A binder for this site on a bacterial MarR family transcriptional regulator faces a mixed surface, where aromatic and aliphatic side chains lie among carboxylates and beside the exposed backbone of a strand. Covering the nonpolar groups releases water favorably, but any polar group covered along with them needs a new partner. The structures and binding effects described here are all computed, and none has been measured experimentally.

The target sequence is: MSAEHRIRVARVYDQPSDDDGVRILVDRVWPRGFRKDDPRVGHWFKDAAPSAELRHWYDHRPERFDEFVSRYEQELSTPEGQAAVAGLRELIGSHTATLVTATRELAGSQAAVLAELLNS

The starting design, an 89-residue minibinder, is: MRFESLEDFEEFLKEAVKNPRQARLQLRIMLQQGGNVEEMILALERKAEETGNLNYYRLFEASKRLVFGPYTEESKEEFKRAVRRALGQ

A model of the two together, with the target as the first chain:
């Protein structure tokens, strides 16, 4: 379709693909068991992750997803959140990128929300 | 990930009314991964043409807007209504 899809989403555990471009971990917490230089991560950018309070409250409960997105977008609209998103855009530059997360369900993750924002 | 049939896609859409935004993200991720989302949306249009069922045409339009258009309260409610009318939700 015509939508620009420079920014992809994947689980951090997925094997890197040539289509990934720059891989960026967007979780607040480093994936358990990953070496510091694990190539599946690429860059670690935690500044745009949801607050610990929001993430804990959401706890990936599907019935909370709509409210999670609303509250996360509110966090991203603050001056601090806007600066974090701008920093992420600068890190990506003109490259394609894949936002990676340890979250089990991608469609319920902050990575999917960020990618949609960045692709808009 | 791929839908095995139009019936599988219809079952997905019935569940999607519970959380249309998450369903939109799931379908867009499937598209990124080479899934057959566009083919399934077009199959809804084909079913509308073959059966003369205008409710399937509205579901085709609403699904297309849900996946490819902006996510708004209007597109969300249109999608939920279209699923109800075509698929009996």
């Amino acid at each position: 379709m015509s939508a620009e899809h420079r920014i992809r989403v994947a689980r951090v555990y997925d094997q890197p693909s040539d289509d990934d471009g720059v891989r960026i971990l967007v979780d607040r917490v480093w994936p358990r068991g990953f070496r510091k230089d694990d190539p599946r991560v690429g860059h670690w950018f935690k500044d745009a992750a949801p607050s610990a309070e929001l993430r804990h409250w959401y706890d990936h409960r599907p019935e909370r997803f709509d409210e999670f997105v609303s509250r996360y977008e509110q966090e991203l609209s603050t001056p601090e959140g806007q600066a974090a998103v701008a920093g992420l855009r600068e890190l990506i530059g003109s490259h394609t990128a894949t936002l990676v997360t340890a979250t089990r369900e991608l469609a319920g993750s902050q990575a999917a929300v960020l990618a949609e924002l960045l692709n808009s | 990930m791929r839908f095995e049939s139009l019936e599988d896609f219809e079952e997905f859409l019935k569940e999607a009314v519970k959380n249309p935004r998450q369903a939109r993200l799931q379908l867009r991720i499937m598209l990124q991964q080479g899934g057959n989302v566009e083919e399934m949306i077009l199959a809804l249009e084909r079913k509308a043409e073959e059966t003369g069922n205008l409710n399937y045409y509205r579901l085709f339009e609403a699904s297309k807007r849900l996946v490819f258009g902006p996510y708004t309260e209007e597109s969300k409610e249109e999608f939920k209504r279209a699923v109800r009318r075509a698929l009996g939700q």

The binder initially presents its helix 2 to the target, reaching from F65 and E73, past A107 and E116, to the strand residues R8 and V9. Each variant is made from, and compared with, the best design so far, called the reference. All changes are in the binder.

## Variant 1: F68Y

With F68Y, the predicted association with the target seems to hold. The phenylalanine, in binder helix 4, touches target M1, whereas the tyrosine finds no lasting partner. This contact with the target's N terminus therefore appears to contribute little. The starting design remains the reference.

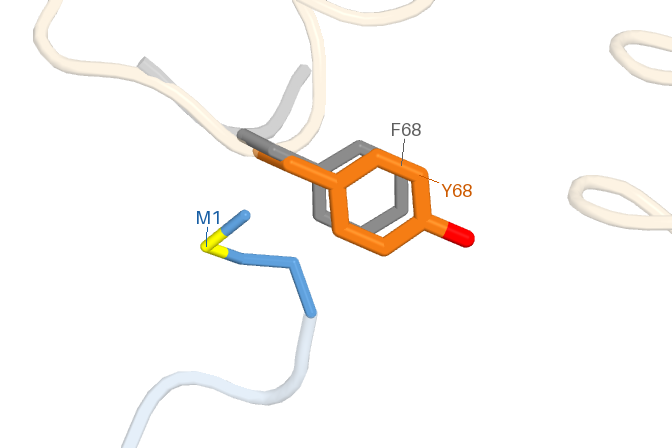
F68Y near target M1, with the old side chain in gray, the new one in orange and the target in blue. Here and below, any dashes link polar atoms that lie close in one sampled model; some don't hold up in repeat predictions, and the text doesn't count them.

## Variant 2: Q22M

For binding to the target, Q22M is predicted to be beneficial. The glutamine in helix 2 lies against target F65 and A107, and methionine keeps those neighbors while also reaching P62. A flexible thioether probably suits these nonpolar surroundings better than an amide, which is costly to strip of water. This variant becomes the reference.

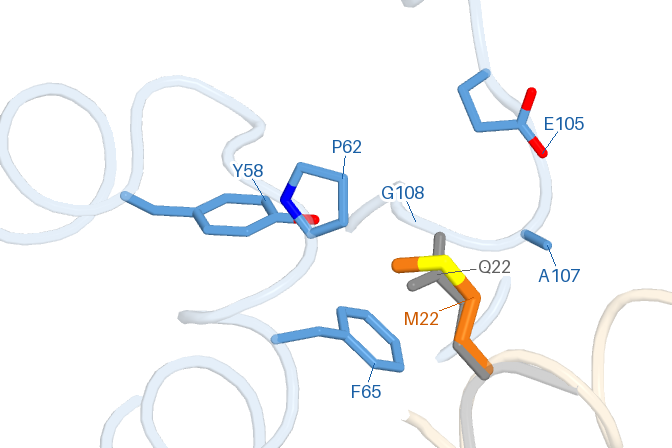
Q22M among target Y58, P62, F65, E105, A107 and G108.

## Variant 3: L25W

The L25W variant, set against the reference, is modelled as a weaker binder. Leucine, on the contact face of helix 2, rests against target F65, A107 and E116. Tryptophan leaves F65, spreads over V9, A107, A112 and A115, and hydrogen-bonds to E116, while binder R21 loses its salt bridge to that glutamate. The indole may be too large to occupy leucine's place, and leucine stays.

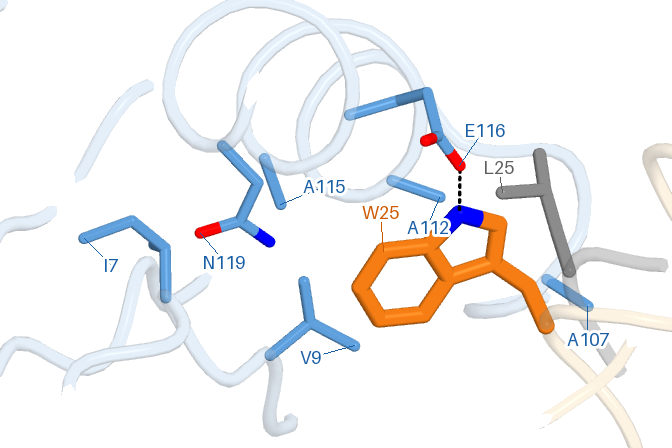
L25W beside target V9, A107, A112, A115 and E116.

## Variant 4: R21W, Q26Y and R28A

Predicted affinity after R21W, Q26Y and R28A, all in helix 2, is greatly reduced. Tryptophan preserves the contacts of R21 with target F65 and V69 but cannot form its salt bridges to E73 and E116. Tyrosine meets target A107 as glutamine does, and alanine gives up the contact of R28 with target H5. Removing positive charge opposite an acidic surface is a plausible cause, although no change is isolated. None is retained.

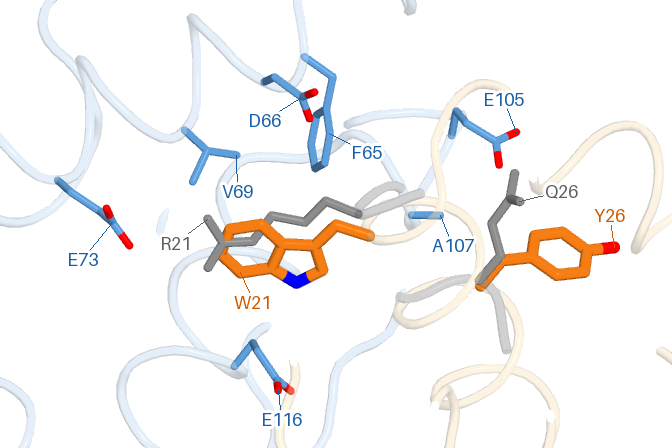
R21W and Q26Y with target F65, V69, E73, A107 and E116.

## Variant 5: R21E, L25A and Q32H

For R21E, L25A and Q32H together, the model expects binding to fall steeply. Glutamate forfeits the salt bridges of binder R21 and brings a like charge close to target D66. Alanine still touches target F65 and A107 but no longer E116. Histidine lies against target R6, without glutamine's hydrogen bonds to R8 and V9.

The binder shifts, so that its Q33 takes over at the strand and its R28 replaces R24 as a partner for target E116. These new contacts apparently cannot offset the repulsion and lost packing, and the reference stands.

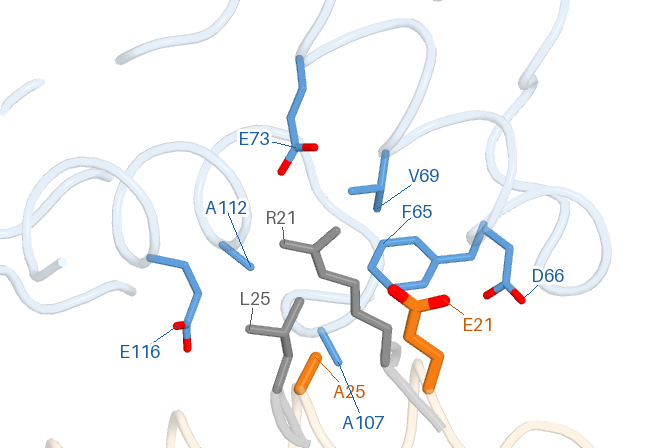
R21E and L25A facing target F65, D66, E73, A107 and E116.

## Variant 6: N19E, R21V and Q32V

Introduced together, N19E, R21V and Q32V are a major setback for predicted binding. In the reference, binder loop residue N19 grazes target P62, E63 and F65, while R21 pairs with target carboxylates and Q32 bonds to the strand. The variant cannot be placed reliably, so its contacts are unknown. Valine offers neither charge nor side-chain hydrogen bonds, and the glutamate might repel target E63. The changes are dropped.

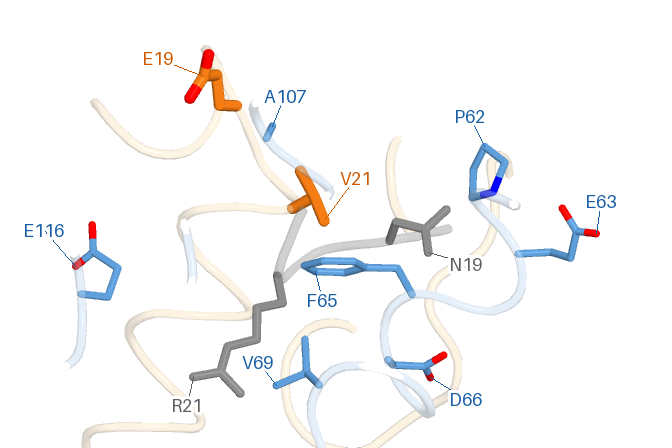
R21V and N19E near target P62, E63, F65, D66 and V69.

## Variant 7: N19E, L25P and I29H

With N19E, L25P and I29H, the computed association deteriorates severely, and again no dependable binding geometry emerges. Besides adding an acid near target E63, the changes replace the leucine that meets target F65 and the isoleucine that covers V9, L106 and A107. Proline may distort helix 2, and histidine is a more polar cover for that patch, but their effects cannot be separated. The reference is kept.

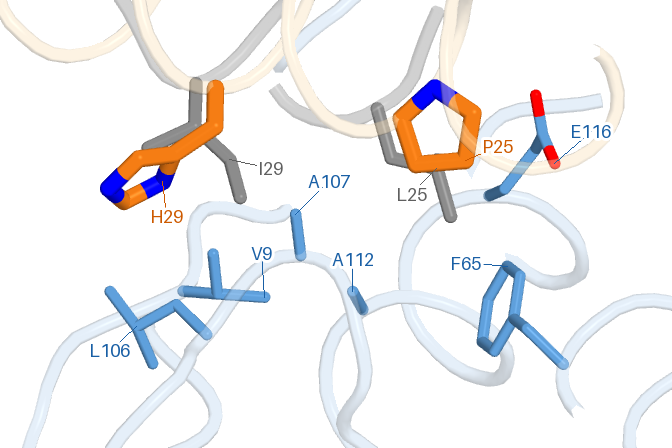
L25P and I29H laid onto the reference pose, with target V9, F65, L106 and A107.

## Variant 8: Q32R

For binding to the target, Q32R is computed to be beneficial. Glutamine hydrogen-bonds to the target strand at R8 and V9, whereas arginine lies against H5 and N119 and forms a salt bridge with E116. A long cationic side chain on this part of helix 2 seems well placed to reach that carboxylate.

Other contacts adjust. Binder R21 loses its salt bridges to target E73 and E116 and settles against D66. Binder M22 gains target G108, binder R28 meets E116, and binder L25 leaves A107. Q32R joins Q22M in the reference.

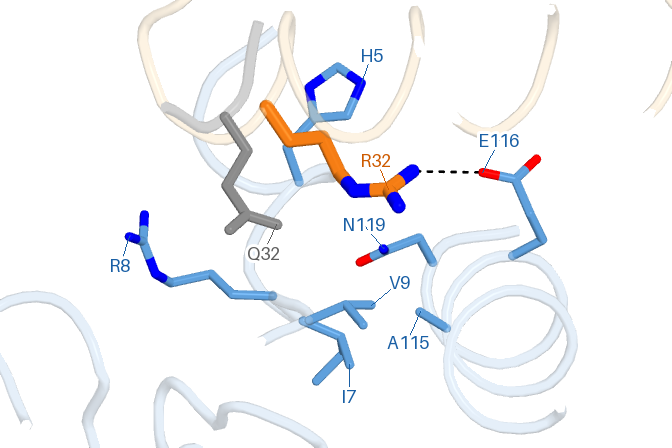
Q32R with target H5, R8, V9, E116 and N119.

## Variant 9: R21V

The R21V variant, set against the reference, is expected to be a far weaker binder. Arginine here lies along target F65, D66 and V69, and with valine the complex has no trustworthy arrangement. This single change shows that the position matters even when it makes no salt bridge. Valine's short reach, lack of charge and low helix propensity could all contribute. Arginine is retained.

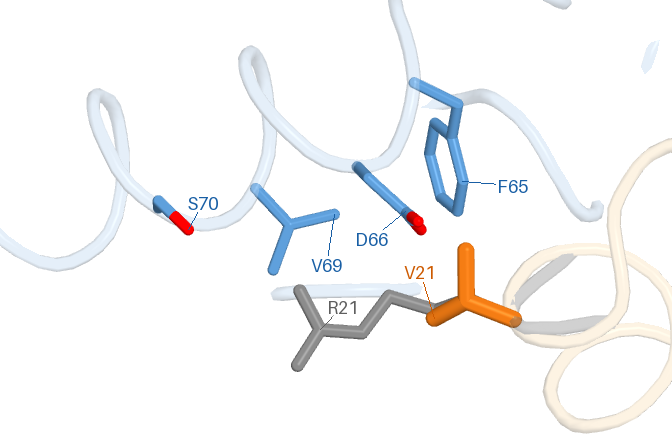
R21V laid onto the reference pose, beside target F65, D66, V69 and S70.

## Variant 10: Y57K, G69E and E78R

Modelled affinity after Y57K, G69E and E78R is improved. The positions lie in binder helix 4, a loop and helix 5, respectively, and none holds a target contact before or after. Elsewhere, binder R21 gains a salt bridge to target D66. A more positive net charge may suit the acidic site, but direct contacts do not explain the result or single out a change. All three enter the reference.

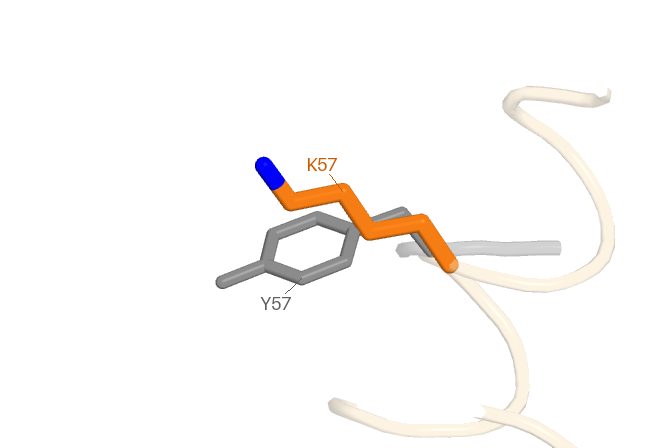
Y57K, with no target residue close enough to be drawn.

## Variant 11: K76Y

For K76Y, the model expects binding to fall sharply. The lysine in helix 5 forms a salt bridge with target D66, while tyrosine makes no persistent contact, and the bridge from binder R21 to D66 disappears too. Charge pairing around this aspartate thus appears to be an important anchor. Lysine stays.

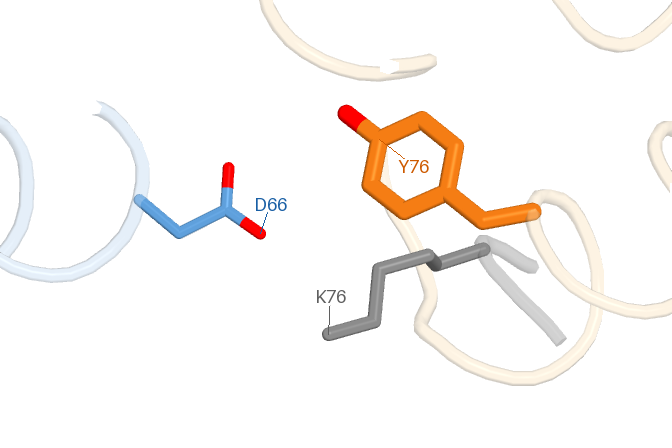
K76Y opposite target D66.

## Variant 12: Y71F

Introduced into this binder, Y71F is a neutral change for predicted binding. The loop tyrosine only brushes target D66, and phenylalanine has no regular contact with the target. The hydroxyl seems dispensable, but its removal brings no clear gain, so the reference keeps tyrosine.

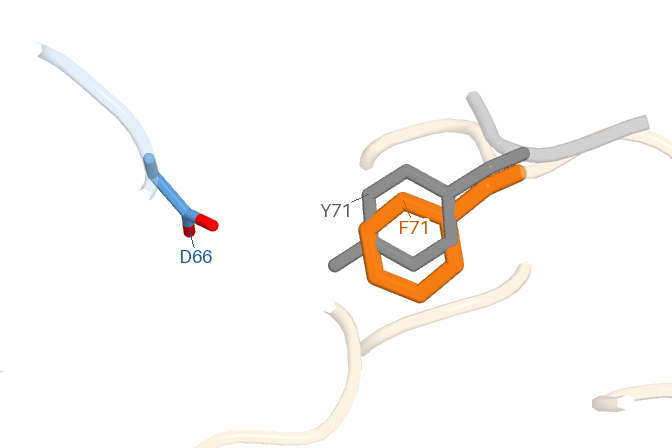
Y71F near target D66.

## Variant 13: N19Y, Q26L and K76L

With N19Y, Q26L and K76L, the modelled association seems to deteriorate. Tyrosine trades asparagine's hydrogen bond to the backbone of target P62 for packing against P62 and E63. Leucine at binder position 26 still meets target A107, but at 76 it loses the salt bridge to D66.

Binder R21 also loses its bridge to D66, and both R21 and L25 leave target F65. Binder L25 instead meets target A112 and V113, and binder I29 gains A112. The lost charge pairing resembles that in K76Y, though the other changes may affect the size of the decline. None is carried forward.

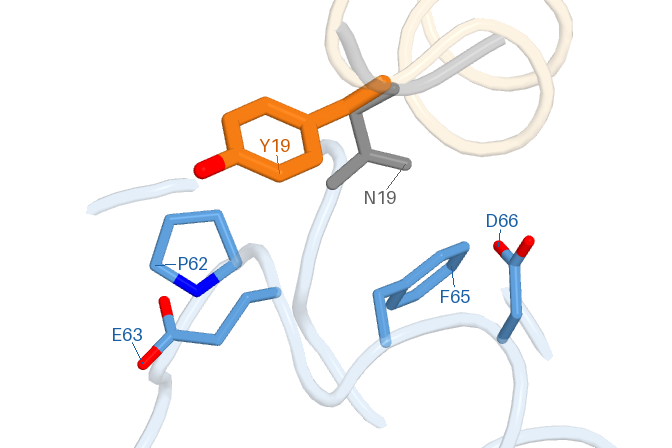
N19Y beside target P62, E63, F65 and D66.

## Variant 14: R32Q

For binding to the target, the reversion R32Q is predicted to be harmful. In the current reference, arginine makes backbone hydrogen bonds with target R6 and I7 as well as its salt bridge to E116. Glutamine returns to target R8 and V9, where binder Q33 loses its hold, and binder K76 no longer pairs with D66. Arginine plausibly does better by engaging both strand and carboxylate while leaving room for its neighbor, and it is kept.

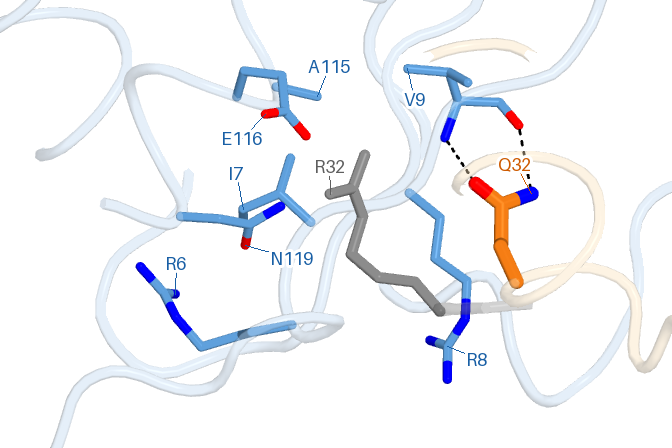
R32Q with target R6, I7, R8, V9 and E116.

## Variant 15: L25R

The L25R variant is computed to be a much weaker binder than the reference. Arginine abandons leucine's contact with target F65, lies along A107, A112 and V113, and pairs with E116. Meanwhile binder R32 loses its salt bridge to E116, binder R28 its packing there, and binder R21 its bridge to D66. The added charge seems to compete for an acid that is already engaged and, like tryptophan, to fit poorly beside F65. Leucine remains.

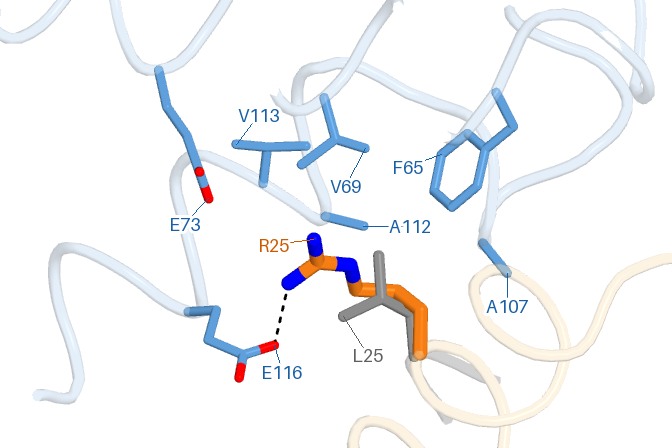
L25R among target F65, A107, A112, V113 and E116.

## Variant 16: K76N

Expected affinity after K76N is reduced. The shorter, neutral asparagine only skims target D66, where lysine forms a salt bridge, and binder R21 exchanges its own bridge for a hydrogen bond to the backbone of D66. Alongside the tyrosine and leucine variants, this suggests that polarity alone cannot replace lysine's charge and reach. The change is not adopted.

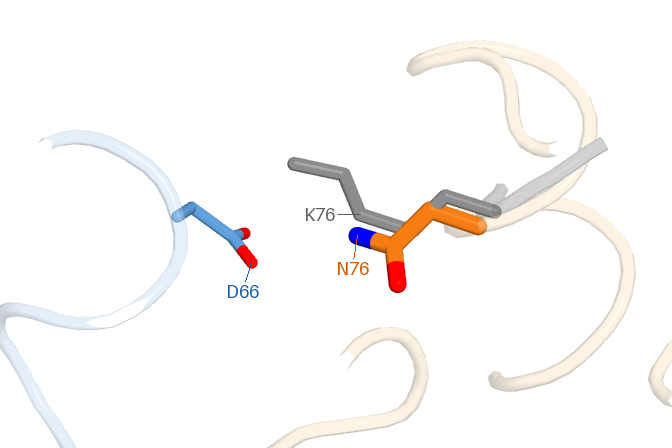
K76N next to target D66.

## The resulting design and the demands of the site

The best design overall is variant 10, which carries Q22M, Q32R, Y57K, G69E and E78R. It is predicted to bind far better than the starting design, through a confidently modelled interface.

Its sequence is: MRFESLEDFEEFLKEAVKNPRMARLQLRIMLRQGGNVEEMILALERKAEETGNLNYKRLFEASKRLVFEPYTEESKERFKRAVRRALGQ

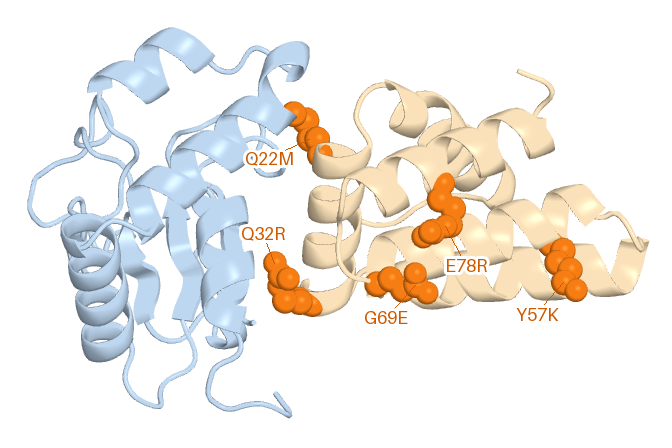
The whole final complex, with the target in pale blue, the binder in pale orange and side chains that differ from the start as orange spheres.

The predictions favor a binder helix with a nonpolar center and positive charge on either side. At the center, they prefer methionine at position 22, against target P62, F65, A107 and G108, and leucine at 25, against F65 and E116. Binder I29 extends this face to target V9, although its contribution is never isolated. On one side, binder R21 lies across target F65 and V69 and joins binder K76 in pairing with D66. On the other, binder R24, R28 and R32 surround target E116, while R32 and Q33 hydrogen-bond to the backbone of the target strand.

Binder positions 68 and 71 accept either phenylalanine or tyrosine in these models. What the predictions disfavor is a bulky or cationic residue at 25, a short branched one at 21, and loss of the long, positively charged side chains at 32 and 76.